Let's begin with the starting design, an antibody Fv against a bacterial DUF2442 domain-containing protein.

The target: MEQLLDVITVTTHTNYTLELVFENGERRIFDMKPFFDKKPFTKLFNSPLFFKASVQYGTVVWPGNLDIAPETLWRRSVPA

The starting design: VH: QITLKESGPTLVKPTQTLTLTCTFSGFSLSFPGVEVSWIRQPPGKALEWLASILGRNFYEYNPSLKSRLTVTKDTSKNQVVLTMTNMDPVDTATYYCARPDAPGFAVWGQGTLVTVSS VL: DIQMTQSPSSLSTSVGDRVTITCRASQDIFSLLAWYQQKPGKAPKLLIYDASKRASGVASRFSGSGSGTDFTFTISSLQPEDVATYFCQQQMYLQITFGQGTKLEIK

Every structure and every effect on binding here was predicted by computer, and none was measured. Antibody residues are marked HC or LC, for heavy or light chain, and numbered sequentially along each chain. Unmarked residues belong to the target.

The heavy chain lay along a target loop, where HC Gly33 and HC Leu54 used their backbones to hydrogen-bond with Asp67 and Ala69. HC Phe31 and HC Pro32 rested on Tyr57, and HC Phe58 met Phe35, Phe41 and Ile68. Salt bridges included HC Glu35 with Arg75, HC Arg56 with Asp67, and HC Glu60 with Lys38. The light chain added contacts around Arg75 and Arg76.

## Design 1

With HC N57L/LC M92W, predicted affinity increased. HC Asn57 had hydrogen-bonded to the backbone of Asn65, whereas leucine only grazed that loop and Pro40. LC Met92 had hardly reached Arg76, but tryptophan lay against it and added a backbone hydrogen bond. A broad ring is a plausible partner for arginine, though the two effects were not separated. Both substitutions were carried forward.

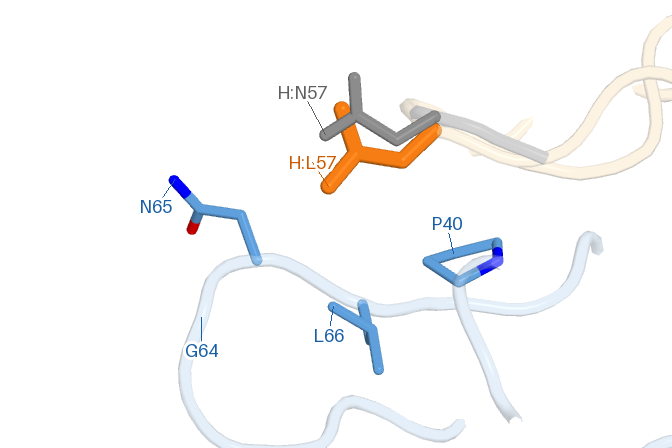
HC N57L, with the old side chain in gray, the new one in orange, and target Pro40, Gly64, Asn65 and Leu66 in blue. Each close-up shows one of several predicted models, with close polar atoms joined by dashes; the text goes by what most predictions agree on, which may be fewer bonds.

## Design 2

Next came HC D101H/LC Y93G, and computed binding went up. HC Asp101 had only brushed Gln3, while histidine settled against Arg75. LC Tyr93 had no consistent partner by this stage, and glycine made a backbone hydrogen bond to Arg75, as LC Gln91 now did too. Closer engagement of that arginine may explain the gain. This became the best design so far.

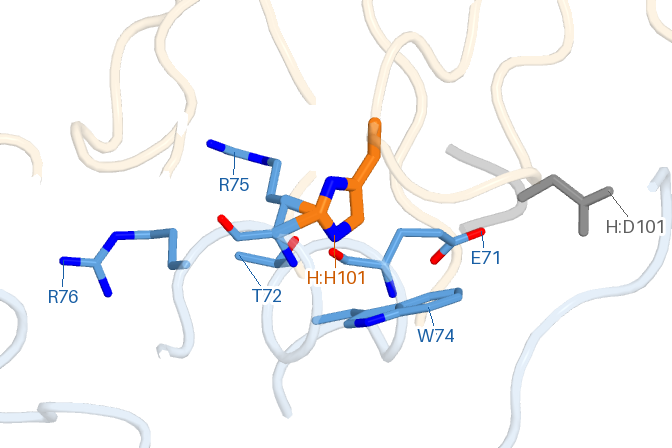
HC D101H near target Trp74, Arg75 and Arg76, with the old binder laid onto the new pose.

## Design 3

HC G33W/L54T was computed to be unfavorable. HC Gly33 had sat lightly beside the stretch from Asp67 to Glu71. Tryptophan reached Tyr57 and Thr59, while HC Pro32 lost its contact with Tyr57. Threonine kept the leucine's backbone bond to Ala69 and also touched Thr72. Perhaps the large ring displaced its neighbor, but either substitution could have been responsible, and neither was kept.

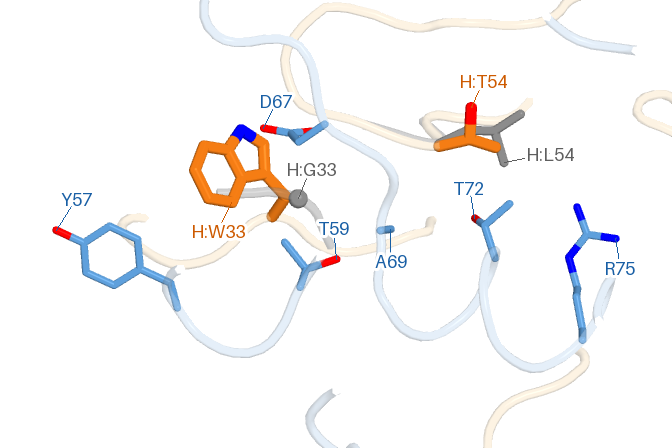
HC G33W/L54T with target Tyr57, Thr59, Asp67, Ala69, Thr72 and Arg75.

## Design 4

HC L57T left predicted affinity about the same. In the best design so far, leucine leaned on Pro40, which the shorter threonine scarcely reached. That contact seemed to count for little on its own, and leucine stayed.

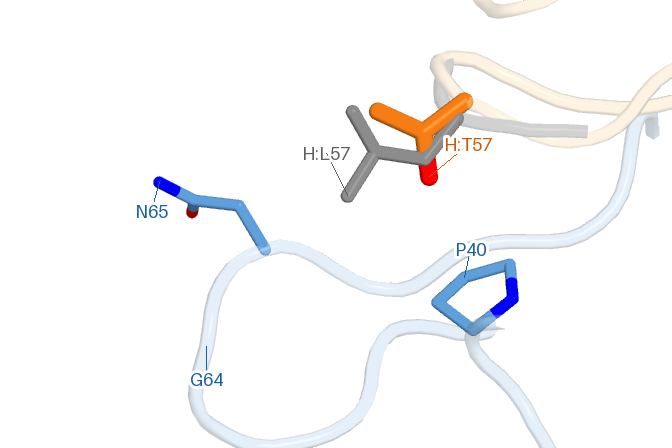
HC L57T beside target Pro40, Gly64 and Asn65.

## Design 5

LC W92L was computed to be roughly neutral. Leucine gave up the tryptophan's contact with Pro34 but preserved the backbone hydrogen bond to Arg76. So an aromatic ring was apparently not required here. Tryptophan was retained.

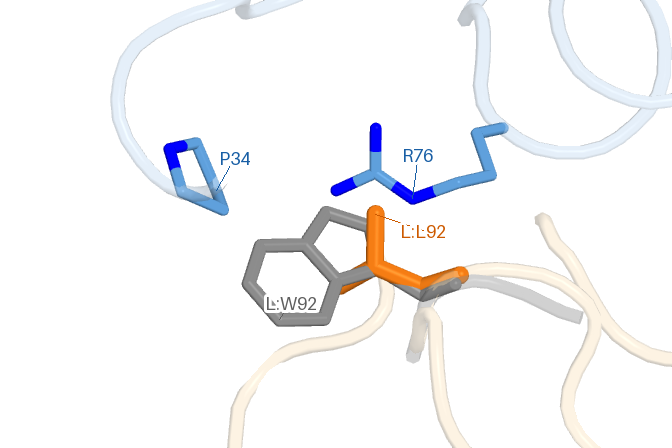
LC W92L with target Pro34 and Arg76.

## Design 6

With HC R56K/LC D50K, computed binding hardly moved. HC Lys56 lost the salt bridge to Asp67, yet kept the backbone bond to it and still lay against Asn65 and Asp67. LC Lys50 replaced a salt bridge to Arg28 with a like-charge encounter, while gaining contact with Trp74. Either those bridges were worth little, as is common near solvent, or new packing compensated. The pair was set aside.

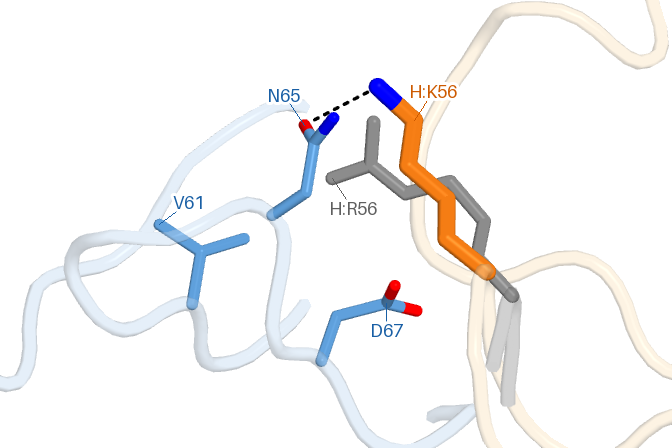
HC R56K with target Val61, Asn65 and Asp67.

## Design 7

The design carrying HC P103Y/LC Q91E was expected to be a weaker binder. Tyrosine kept the proline's contact with Trp74, hydrogen-bonded to it and reached Arg75. However, LC Glu91 lost the glutamine's backbone bond to Arg75, and HC Glu35 lost some of its contacts with the same helix. Those losses may have outweighed the gains, and neither substitution went forward.

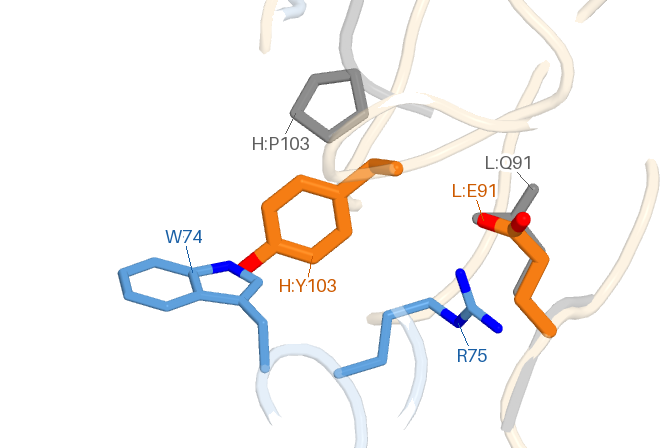
HC P103Y/LC Q91E near target Trp74 and Arg75, with the old binder laid onto the new pose.

## Design 8

After HC F58L, predicted affinity was essentially unchanged. Phenylalanine had covered Phe35, Lys38, Pro40 and Phe41, and leucine held all but Pro40. A smaller hydrophobic side chain seemed adequate for this largely nonpolar patch, though phenylalanine remained in place.

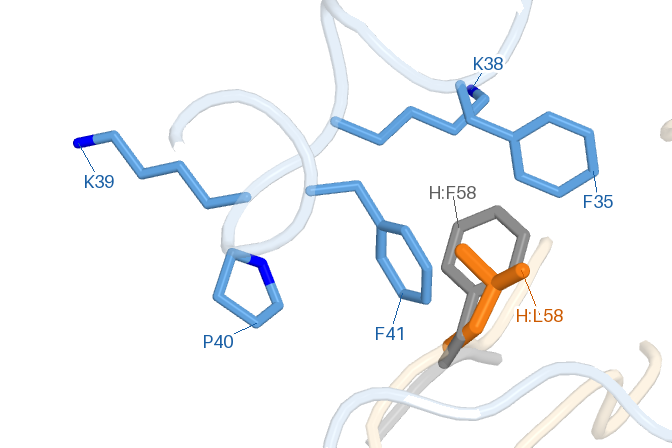
HC F58L among target Phe35, Lys38, Lys39, Pro40 and Phe41.

## Design 9

With HC R56A/F58G, computed binding went down sharply. Arginine had engaged Asn65 and Asp67, and phenylalanine the patch around Phe41. The variant could not be placed reliably, so we have no new contacts to read. Stripping both side chains probably removed too much of the interface, and the pair was dropped.

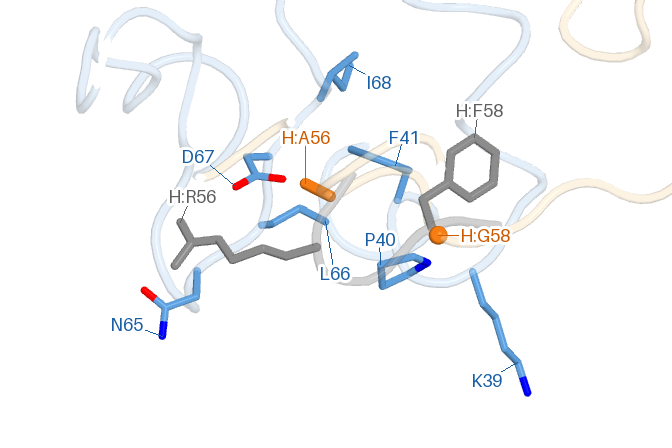
HC R56A/F58G laid onto the earlier design's pose, near target Pro40, Phe41, Asn65 and Asp67.

## Design 10

LC Q91E, this time alone, was computed to be unfavorable. Glutamate kept the backbone bond to Arg75 and even added packing there, so the local contacts did not explain the result. Elsewhere, HC Glu35 stopped packing against Arg75, as in design 7, perhaps because two acids were competing for one arginine. Glutamine stayed.

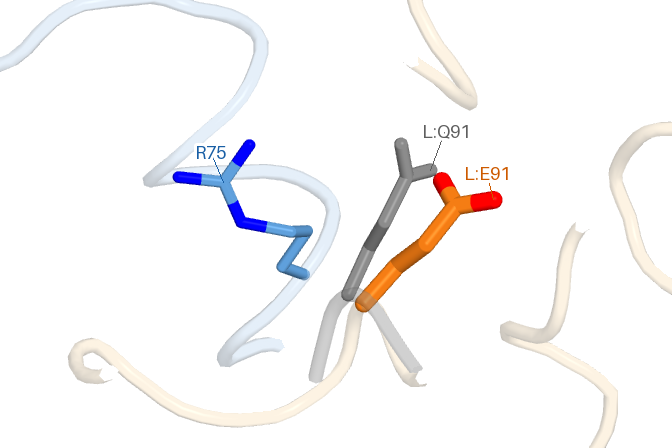
LC Q91E beside target Arg75, with the old binder laid onto the new pose.

## Design 11

For HC E35R/LC L32I, predicted affinity decreased greatly. HC Glu35 had bonded with Glu71, Thr72 and Arg75, and LC Leu32 had lain along Arg76, Ser77 and Val78. No dependable arrangement emerged for the variant. A long, positive side chain near Arg75 could bring both crowding and repulsion, although the isoleucine may have contributed. Both were discarded.

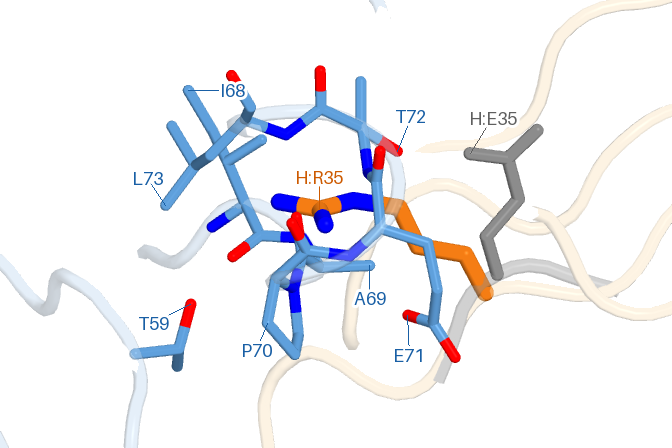
HC E35R laid onto the earlier design's pose, near target Thr59 and Ile68 through Leu73.

## Design 12

HC G55K was expected to give a much weaker binder. Glycine had only skirted Asp67, Ile68 and Ala69. Lysine reached Phe41, but the backbone bond between HC Leu54 and Ala69 disappeared, as did the bond from HC Glu35 to the Thr72 backbone. Glycine's small size or backbone freedom probably let this loop sit close, and it was retained.

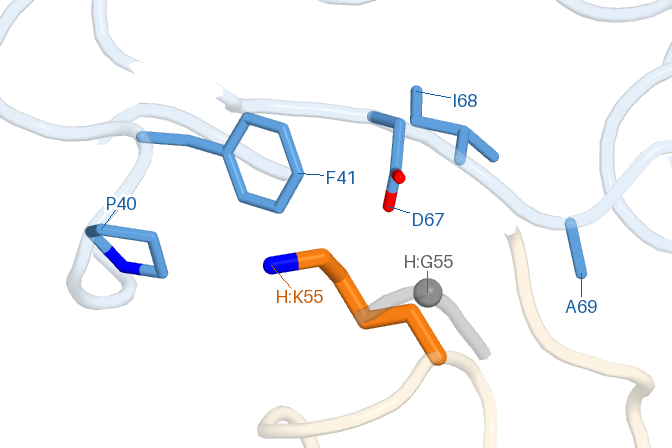
HC G55K with target Pro40, Phe41, Asp67, Ile68 and Ala69.

## Design 13

With HC E35S, computed binding went up. Serine hydrogen-bonded to Glu71 but gave up the glutamate's bonds to Thr72 and its salt bridge to Arg75. The antibody shifted, bringing HC Phe31 onto Tyr57 and HC Pro32 onto Val61 and Asp67, while HC Arg99 lost its bridge to Glu71. A smaller residue may have allowed a better overall fit, with less charge to bury. This became the best design so far.

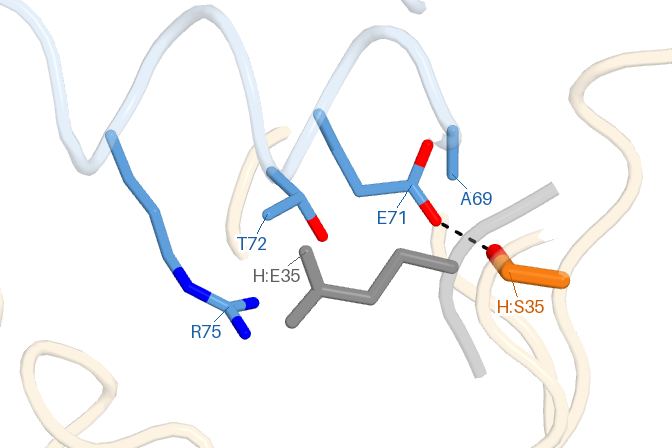
HC E35S with target Ala69, Glu71, Thr72 and Arg75.

## Design 14

On that new background, HC F31W/L57W decreased predicted affinity. HC Trp31 rested on Tyr57 as phenylalanine had, while HC Trp57 kept the leucine's contact with Pro40 but lost Asn65. LC Leu94 also came away from Phe35. The added bulk seemed to buy nothing, and neither substitution was kept.

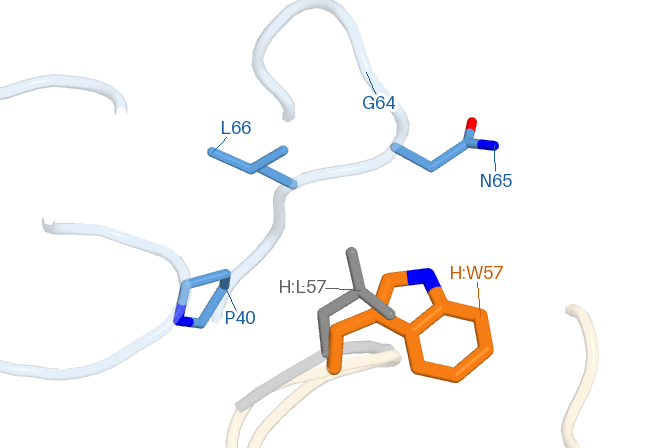
HC L57W beside target Pro40, Gly64, Asn65 and Leu66.

## Design 15

HC L57W/LC Y49I was computed to be unfavorable. Tryptophan stayed on Pro40 and exchanged the leucine's packing against Asn65 for a hydrogen bond to its backbone. Isoleucine largely lost the contact that LC Tyr49 had made with Glu2. Suspicion fell on the tryptophan, shared with design 14, but it was never tested alone. The best design so far stood.

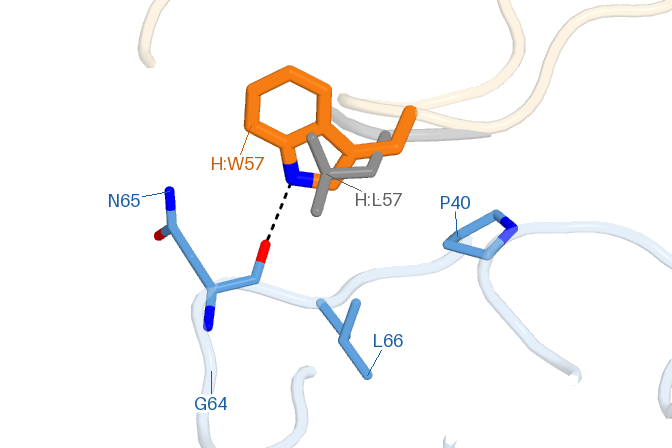
HC L57W with target Pro40 and Gly64 through Leu66.

## Design 16

With HC F58S, predicted affinity decreased steeply. Serine held only Phe41, losing the phenylalanine's contacts with Phe35, Lys38 and Pro40, and HC Arg56 lost a hydrogen bond to Asn65. Since leucine had been tolerated, the likely need here was hydrophobic bulk. Phenylalanine stayed.

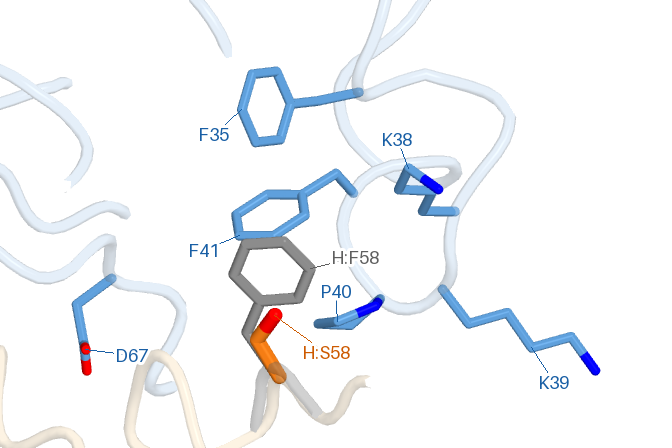
HC F58S among target Phe35, Lys38, Pro40, Phe41 and Asp67.

## What the predictions favored

The best design overall was design 13, carrying HC E35S/N57L/D101H and LC M92W/Y93G. It was expected to be a far stronger binder than the start, and its interface was modelled with confidence.

Its sequence: VH: QITLKESGPTLVKPTQTLTLTCTFSGFSLSFPGVSVSWIRQPPGKALEWLASILGRLFYEYNPSLKSRLTVTKDTSKNQVVLTMTNMDPVDTATYYCARPHAPGFAVWGQGTLVTVSS VL: DIQMTQSPSSLSTSVGDRVTITCRASQDIFSLLAWYQQKPGKAPKLLIYDASKRASGVASRFSGSGSGTDFTFTISSLQPEDVATYFCQQQWGLQITFGQGTKLEIK

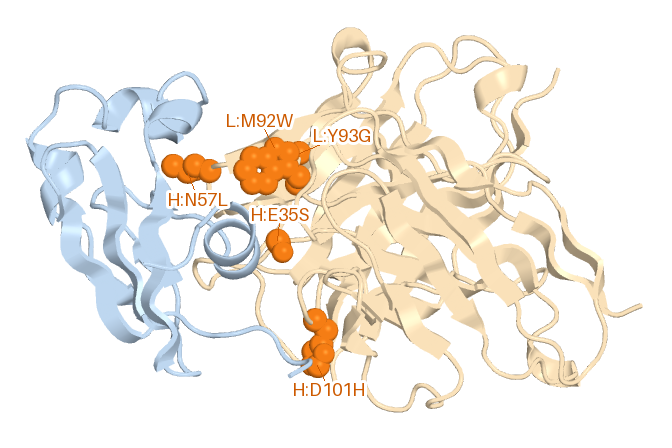
The whole final complex, with the target in pale blue, the binder in pale orange, and side chains that differ from the start as orange spheres.

So what did this target want? First, the predictions favored a sizeable hydrophobic residue at HC 58, phenylalanine or leucine, against Phe35 and Phe41. Second, they favored a close backbone fit along Asp67 to Ala69, made by HC Gly33, HC Leu54 and HC Arg56 and apparently permitted by HC Gly55. Lysine also served at HC 56 in the one pair tested.

Third, along the helix from Glu71 to Arg76, they favored a small polar serine at HC 35 and a neutral glutamine at LC 91, each over glutamate. Tryptophan or leucine at LC 92 supplied a backbone bond to Arg76. HC His101 and LC Gly93 helped as a pair, with the histidine ending up bonded backbone to backbone with Leu4.

The clearest things to avoid were serine at HC 58, lysine at HC 55 and glutamate at LC 91. Tryptophan at HC 33 or HC 57 and arginine at HC 35 were also suspect, though seen only in pairs. On the whole, predicted affinity seemed to depend more on covering the hydrophobic patch and leaving the loops room to fit than on keeping every salt bridge.